The target is a PASTA domain-containing protein from an Erysipelotrichaceae bacterium.

Target sequence, possibly a single domain of the protein: MPYISKKRATEYGYDNPNLQTIQVPDKYPITDAKRWLKENGYLYKNHRKTTNYNRFIQNDVIRGAQYYSKTLPNGIILTFQKF

Starting nanobody, numbered sequentially rather than by an antibody scheme: QVQLQESGGGLVAAGGSLRLSCAASGNDSVLGIMGWYRQAPGKERELVASINLVGRTKYADSVKGRFTISRDNAKNTVYLAMASLKPEDTAVYYCAAVPFPRARFNRLRASDYQYWGQGTQVTVSS

The predicted pose of the binder on its target:
Amino acid sequence: MPYISKKRATEYGYDNPNLQTIQVPDKYPITDAKRWLKENGYLYKNHRKTTNYNRFIQNDVIRGAQYYSKTLPNGIILTFQKF
Amino acid sequence: QVQLQESGGGLVAAGGSLRLSCAASGNDSVLGIMGWYRQAPGKERELVASINLVGRTKYADSVKGRFTISRDNAKNTVYLAMASLKPEDTAVYYCAAVPFPRARFNRLRASDYQYWGQGTQVTVSS
Repeated sequence: MPYISKKRATEYGYDNPNLQTIQVPDKYPITDAKRWLKENGYLYKNHRKTTNYNRFIQNDVIRGAQYYSKTLPNGIILTFQKF
Repeated sequence: QVQLQESGGGLVAAGGSLRLSCAASGNDSVLGIMGWYRQAPGKERELVASINLVGRTKYADSVKGRFTISRDNAKNTVYLAMASLKPEDTAVYYCAAVPFPRARFNRLRASDYQYWGQGTQVTVSS
């Protein structure tokens, strides 16, 4: 997974906090998840299957960032990085 | 549950610039889409610009190249930088938001926005 420094993330104007990962429960078909992500302007090609989720990367990992997550009622987990 | 508060409106000469802000407060809802609408006297409310959680934007044709929408997720705040203002930009500007994961970004209508601010007046004098 690509890394970026806090300095470069600031220079590129990354949101802070920024959305780093969307995890979609694997009960949703992968094709439906990708279609929804594409239609709503999120990155959908760079994903990994985990035990219970399909993980879709939205941003580079910012070196030294603080991470937090929010779980939505439908089971989707949003992971933000604060730098 | 989410409350939107606009600020930064006012009177500005044609050709001038102005920056609107809209702060969201309330519960821990994630606002997947935030946007600006405007309504001039006697006209329908119209989309000005919208932005999703990763910074993808849409603009009305009438403001492209002059207006820039941005958001600060740390402050739950959306901004509208307005440059090269024209008298035709005179309107009440409304902030609006859609909670994640609702609604397709490319096909949103005004009726899809769940939260609305009270509006801020922008007046552009000739």

All structures and binding effects here are computed, and would need experiments to confirm them.

Computed Leu53→Tyr in the binder against the starting design, which is the first reference; the outcome is negative for predicted binding. Leu53 sits in CDR2, resting against target Leu19 and Tyr42. The tyrosine variant cannot be placed reliably on the target, so its contacts are unknown. A long, rigid ring may not fit where the smaller leucine does. Leu53 stays.

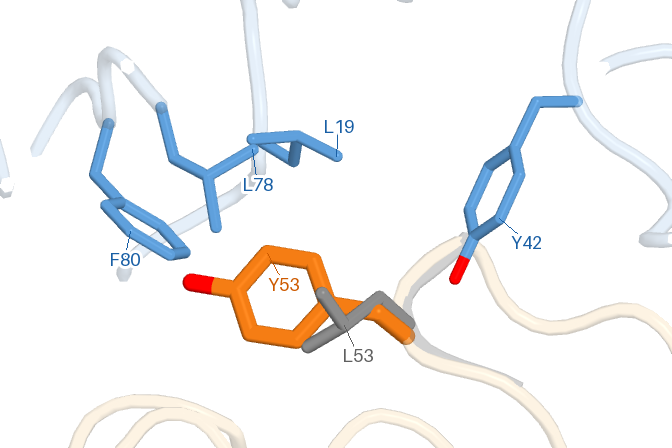
Leu53→Tyr overlaid on the reference pose, with the old side chain gray, the new one orange, and target Leu19, Tyr42, Leu78 and Phe80 blue. Dashes in these pictures mark polar contacts in a single prediction; a bond that most other predictions lack is treated as absent in the text.

Pro101→Leu is worth a look, because it is predicted to improve binding to the target. Proline at this CDR3 position lies against target Trp36, whereas leucine meets target Leu72, Pro73 and Asn74. Elsewhere, binder framework residue Asn73 loses its hydrogen bond to the backbone of target Pro17. Reaching the new patch, or freeing the loop from the proline ring, seems to outweigh the lost contacts. This variant becomes the reference.

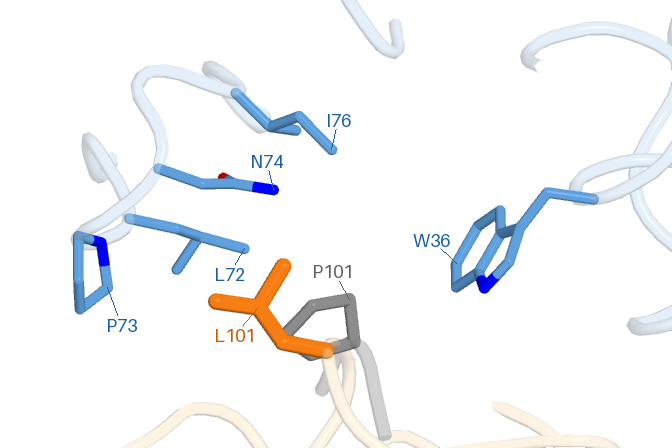
Pro101→Leu, with target Trp36, Leu72, Pro73, Asn74 and Ile76.

Entry for Val30→Tyr; relative to the reference, modelled binding deteriorates sharply. Val30, in CDR1, makes a nonpolar contact with Leu78 on a target strand. With tyrosine there, no dependable bound arrangement emerges. The likely reading is that the space beside this strand suits a compact side chain and cannot take a phenol ring. The mutation is dropped.

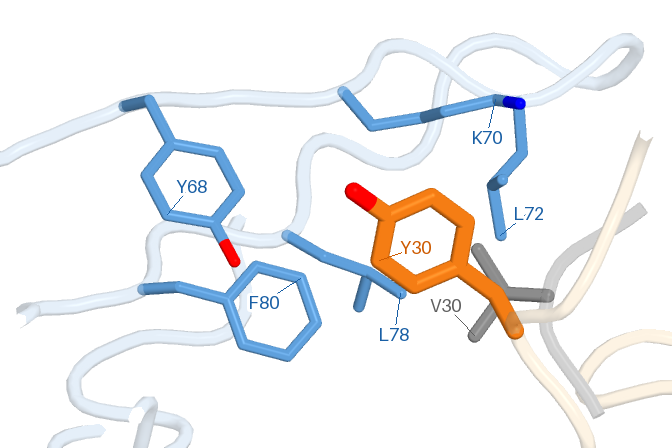
Val30→Tyr, with target Tyr68, Lys70, Leu72, Leu78 and Phe80.

In the variant with Val98→Gln and Leu108→Gln, predicted recognition of the target is far better than in the reference. Neither CDR3 position holds a stable contact with the target before or after, so direct contacts do not explain the gain. Both mutations replace a hydrophobic side chain with a polar amide, which might change how the loop sits against the body of the nanobody. Neither can be credited separately, and both are carried into the new reference.

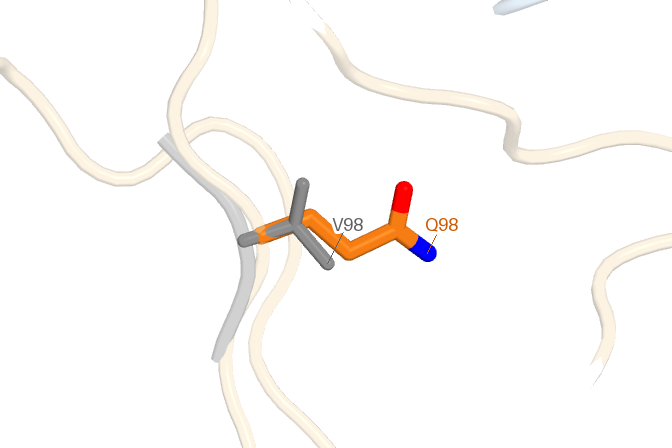
Val98→Gln, with no target residue near enough to be drawn.

With Asn52→Glu introduced, the computed affinity of the binder falls far below that of the reference. Asn52, in CDR2, hydrogen-bonds to the backbone of target Asn40 and leans on target Tyr42. The glutamate variant has no trustworthy placement. An amide can donate a hydrogen bond and a carboxylate cannot, so the loss may reflect a missing donor, a charge pressed against the target backbone, or the extra length. Asn52 is kept.

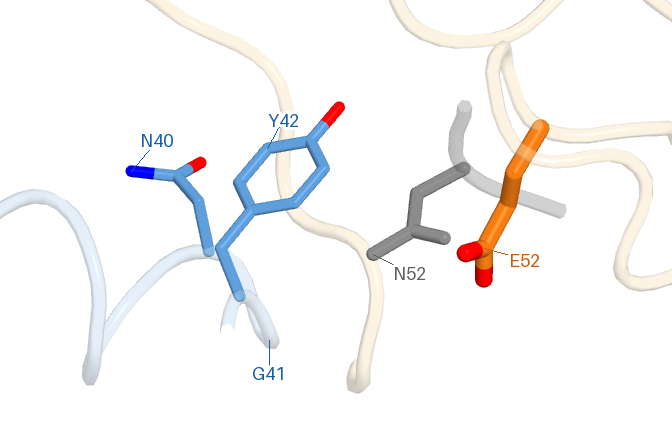
Asn52→Glu, with target Asn40, Gly41 and Tyr42.

Against the reference, the Phe100→Val variant loses heavily on predicted affinity. The ring of Phe100, in CDR3, spans target Trp36, Tyr42, Leu72 and Leu78. Valine still meets the tryptophan and the leucines but falls short of Tyr42, and binder Asn52 loses touch with that tyrosine too. A new hydrogen bond from binder Asn106 to the backbone of target Lys38 does not compensate. This hydrophobic patch appears to need a side chain large enough to bridge it, and Phe100 stays.

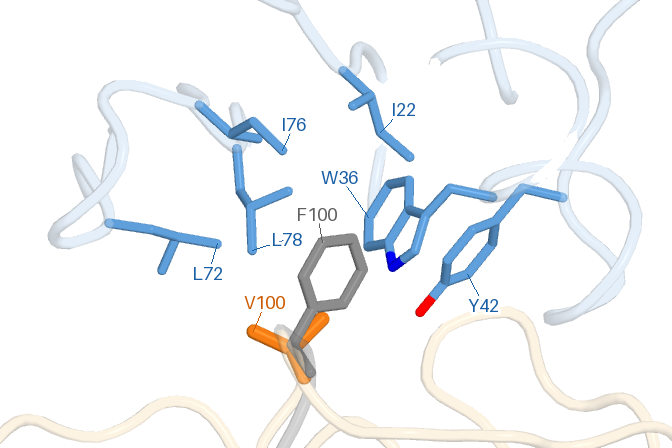
Phe100→Val, with target Ile22, Trp36, Tyr42, Leu72, Ile76 and Leu78.

Computed Asn106→Arg against the reference; the outcome is essentially flat for predicted binding. Asn106, in CDR3, lies against target Glu39 and hydrogen-bonds to its backbone through both main chain and side chain. Arginine keeps the packing and the bond between backbones. The side-chain bond goes, while the backbones of binder Arg106 and Arg107 gain bonds to Glu39. No salt bridge appears despite the added positive charge, which suggests that the main chain does much of the work here. The reference is unchanged.

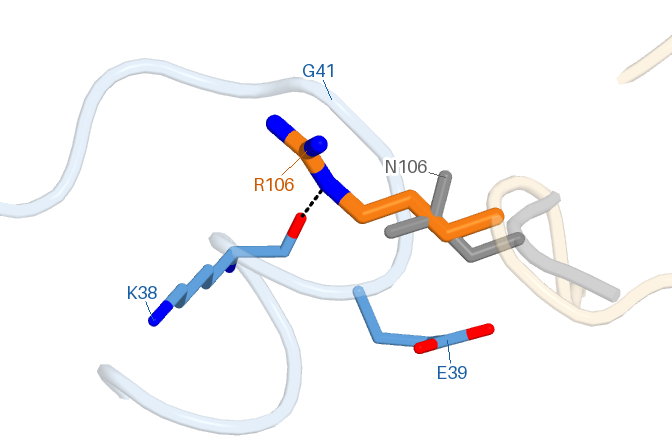
Asn106→Arg, with target Lys38, Glu39 and Gly41.

Leu53→Tyr together with Phe105→Ile is worth a look, because the pair is expected to impair binding severely. In the reference, Leu53 contacts target Leu19 and Tyr42, while Phe105 in CDR3 rests on target Asn40 and bonds to it through the binder backbone. The variant finds no convincing position on the target. Tyr53 is already unfavorable alone in the starting design, and losing the ring at 105 may add to the cost, though its share is not isolated. Neither mutation is kept.

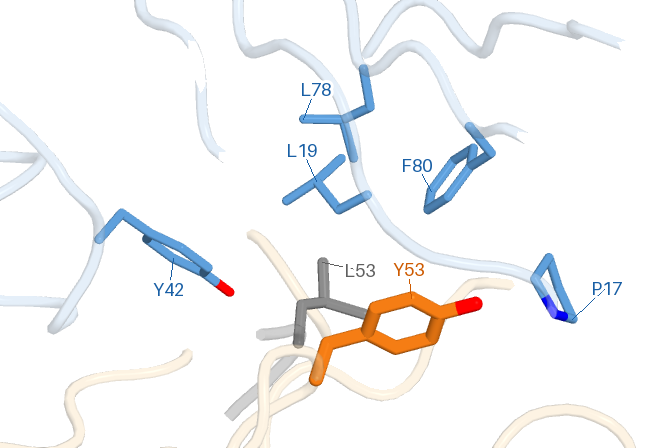
Leu53→Tyr, with target Pro17, Leu19, Tyr42, Leu78 and Phe80.

Entry for Asn52→Asp; relative to the reference, predicted binding deteriorates greatly. The complex becomes too uncertain to tell whether the contacts with target Asn40 and Tyr42 survive. Aspartate is nearly the same size and shape as asparagine, so length alone cannot account for both acidic variants. Their negative charge and missing amide donor offer a more plausible common cause. Asn52 remains.

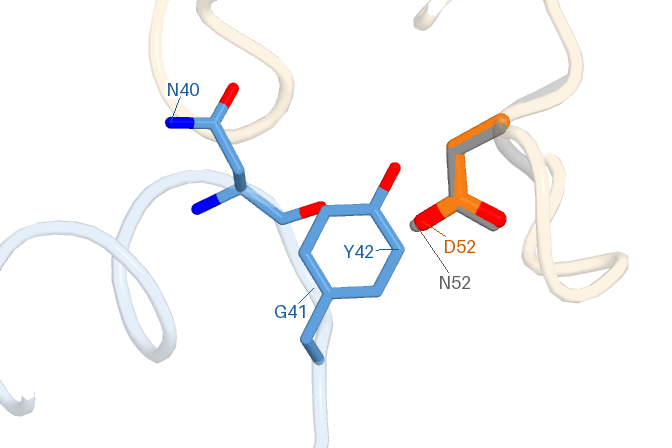
Asn52→Asp overlaid on the reference pose, with target Asn40, Gly41 and Tyr42.

In the variant with Gly32→Arg and Leu101→Ile, modelled recognition of the target is far poorer than in the reference. Gly32, in CDR1, only grazes target Tyr42, and Leu101 lies along target Leu72, Pro73 and Asn74. No reliable complex is obtained after the change. Arginine may crowd a spot that previously held no side chain, or isoleucine, which branches next to the backbone, may distort CDR3. The two effects cannot be separated, and both mutations are dropped.

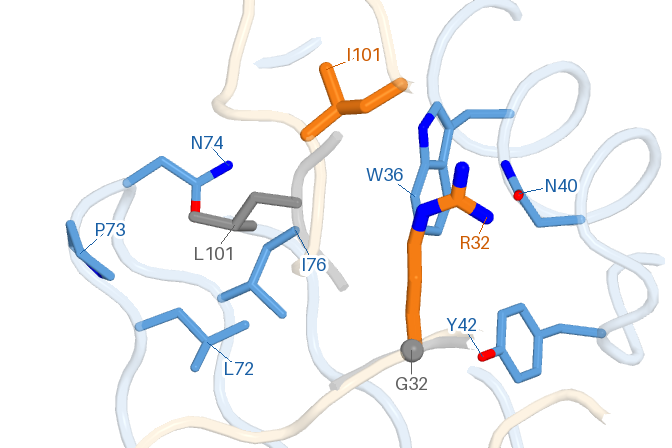
Gly32→Arg and Leu101→Ile overlaid on the reference pose, with target residues including Asn40, Tyr42, Leu72, Pro73 and Asn74.

With Phe100→Pro introduced, the expected affinity falls steeply from the reference. The mutation removes the aromatic ring that touches target Trp36, Tyr42, Leu72 and Leu78, and the binder no longer settles into a clear position. Proline also restricts the backbone, but the valine result suggests that the loss of bulk could be enough by itself. Phe100 is retained.

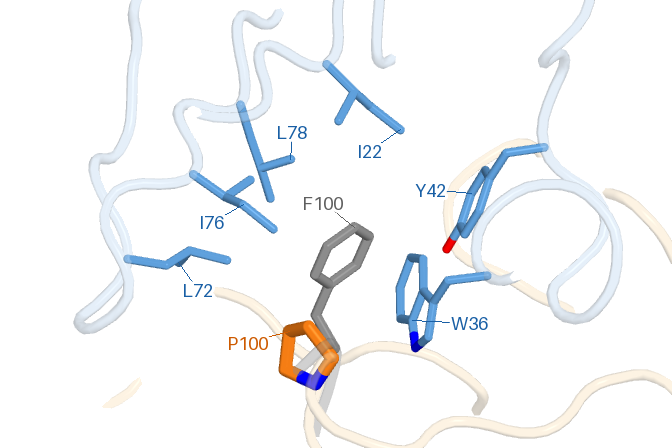
Phe100→Pro overlaid on the reference pose, with target Ile22, Trp36, Tyr42, Leu72, Ile76 and Leu78.

Against the reference, the variant with Leu53→Thr and Val54→Ile loses by a wide margin on computed affinity. Both original CDR2 residues sit against target Leu19 and Tyr42. Thr53 trades that packing for a hydrogen bond to Tyr42, while Ile54 keeps its partners and also reaches target Gln58. Binder Asn73 regains its bond to the backbone of target Pro17. Lost nonpolar contact at 53 is the likelier cause, with the new polar contacts a poor substitute, although this variant alone cannot establish that. The reference stands.

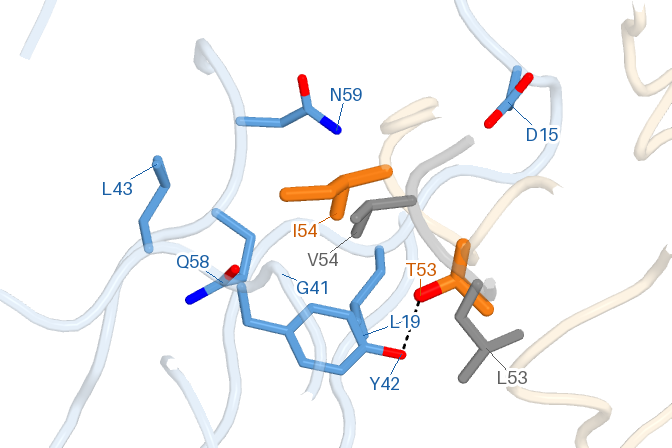
Leu53→Thr and Val54→Ile, with target residues including Leu19, Tyr42 and Gln58.

Computed Val54→Ile with Asn106→Gly against the reference; the outcome is roughly flat for predicted binding. Ile54 touches target Leu19 and Tyr42 just as valine does. Gly106 gives up the hydrogen bonds to target Glu39 and only brushes it, and the backbone of binder Arg104 loses a bond to target Asn40. Unless opposing effects cancel, both mutations are tolerated, which points further toward Thr53 as the problem in the preceding variant. Neither is carried forward.

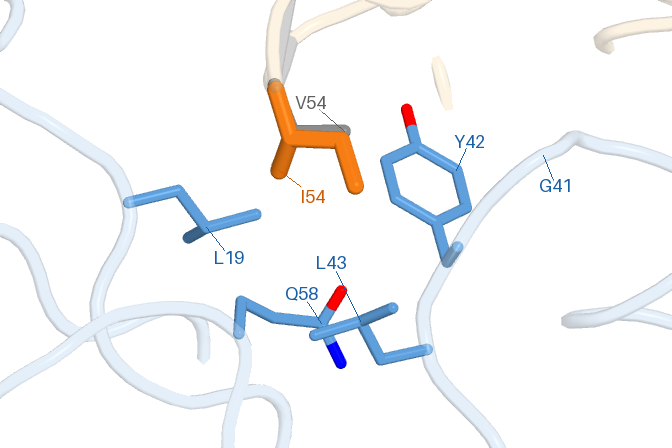
Val54→Ile, with target Leu19, Gly41, Tyr42, Leu43 and Gln58.

Ile33→Thr is worth a look, because it strongly impairs modelled binding relative to the reference. Ile33, in CDR1, has only a glancing contact with target Asn40, and threonine has no lasting one. The wider changes are in CDR3: the backbones of binder Ala103 and Arg104 lose their bonds to target Asn40, and binder Leu101 leaves target Pro73, although binder Phe105 gains contact with target Trp36. Ile33 may therefore act as a hydrophobic support that holds CDR3 in position. It stays.

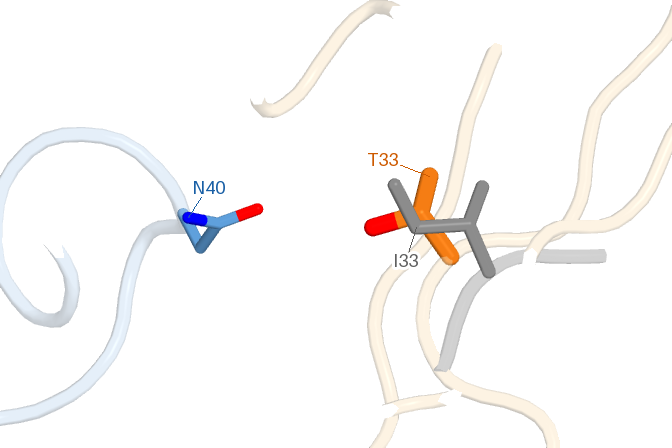
Ile33→Thr, with target Asn40.

Entry for Phe105→Val; relative to the reference, computed binding deteriorates severely. Valine preserves both the backbone hydrogen bond and the packing with target Asn40, but neighboring binder Asn106 loses its hold on target Glu39. That loss is unlikely to be the whole explanation, since the Gly106 variant sheds the same hydrogen bonds at little apparent cost. The phenyl ring may help shape this stretch of CDR3, which would also fit the pair containing Ile105. Phe105 is kept.

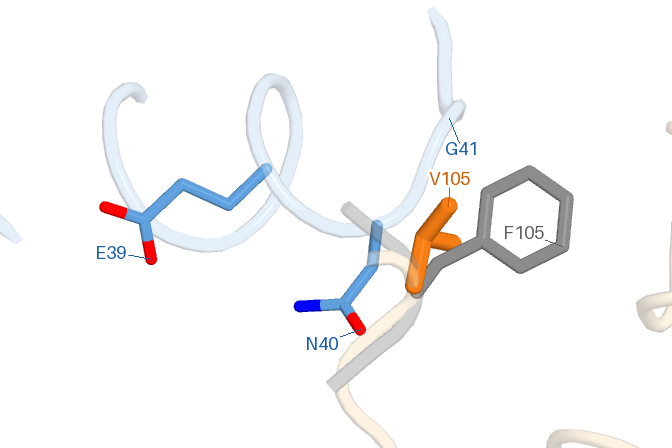
Phe105→Val, with target Glu39, Asn40 and Gly41.

In the Leu101→Gln variant, predicted recognition of the target is better than in the reference. Glutamine stays against target Pro73 and Asn74 and lets go of Leu72. Binder Phe100 now also reaches target Ile22, while binder Arg104 loses its backbone bond to target Asn40. Since leucine improves on proline and glutamine on leucine, this position seems to reward reach and flexibility more than hydrophobicity, and glutamine may let Phe100 seat more fully. This variant becomes the reference.

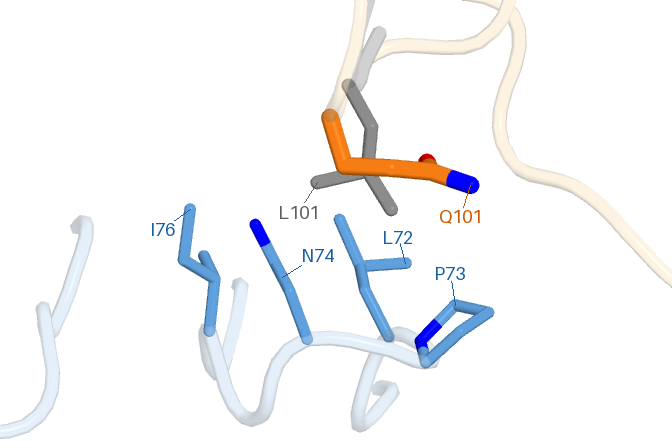
Leu101→Gln, with target Leu72, Pro73, Asn74 and Ile76.

The best design overall carries Val98→Gln, Pro101→Gln and Leu108→Gln, all in CDR3. It is predicted to bind far better than the starting nanobody, and its interface is modelled with confidence.

Final sequence: QVQLQESGGGLVAAGGSLRLSCAASGNDSVLGIMGWYRQAPGKERELVASINLVGRTKYADSVKGRFTISRDNAKNTVYLAMASLKPEDTAVYYCAAQPFQRARFNRQRASDYQYWGQGTQVTVSS

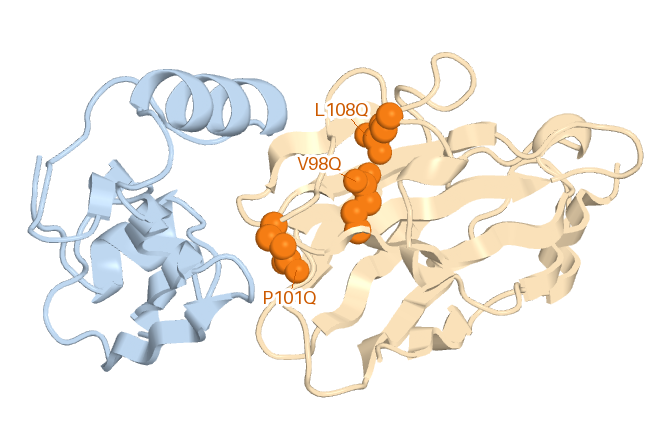
The whole final complex, with the target pale blue, the binder pale orange, and the side chains that differ from the start as orange spheres.

For this target, the predictions favor a binder that covers the hydrophobic surface around target Tyr42 and hydrogen-bonds to the adjoining helix end at Asn40. Binder position 100 is best served by a large aromatic side chain, with Phe100 contacting target Ile22, Trp36, Tyr42, Leu72, Ile76 and Leu78. Modest aliphatic side chains suit the rest of that surface: binder Val30 against target Lys70, Leu72 and Leu78, and binder Leu53 and Val54 against target Leu19 and Tyr42, with isoleucine apparently acceptable at 54. At target Asn40, the favored arrangement is a neutral amide at binder position 52 plus backbone bonds from binder Ala103 and Phe105, probably supported by the Phe105 ring and by binder Ile33.

Elsewhere in the binder, the predictions prefer glutamine at 101, beside target Pro73 and Asn74, and the glutamine pair at 98 and 108, which has no stable contact with the target. Position 106 appears permissive. They argue against acidic residues at 52, tyrosine at 30 or 53, smaller side chains at 100 or 105, and threonine at 33. Threonine at 53 and arginine at 32 are also suspect, though each is seen only alongside another mutation.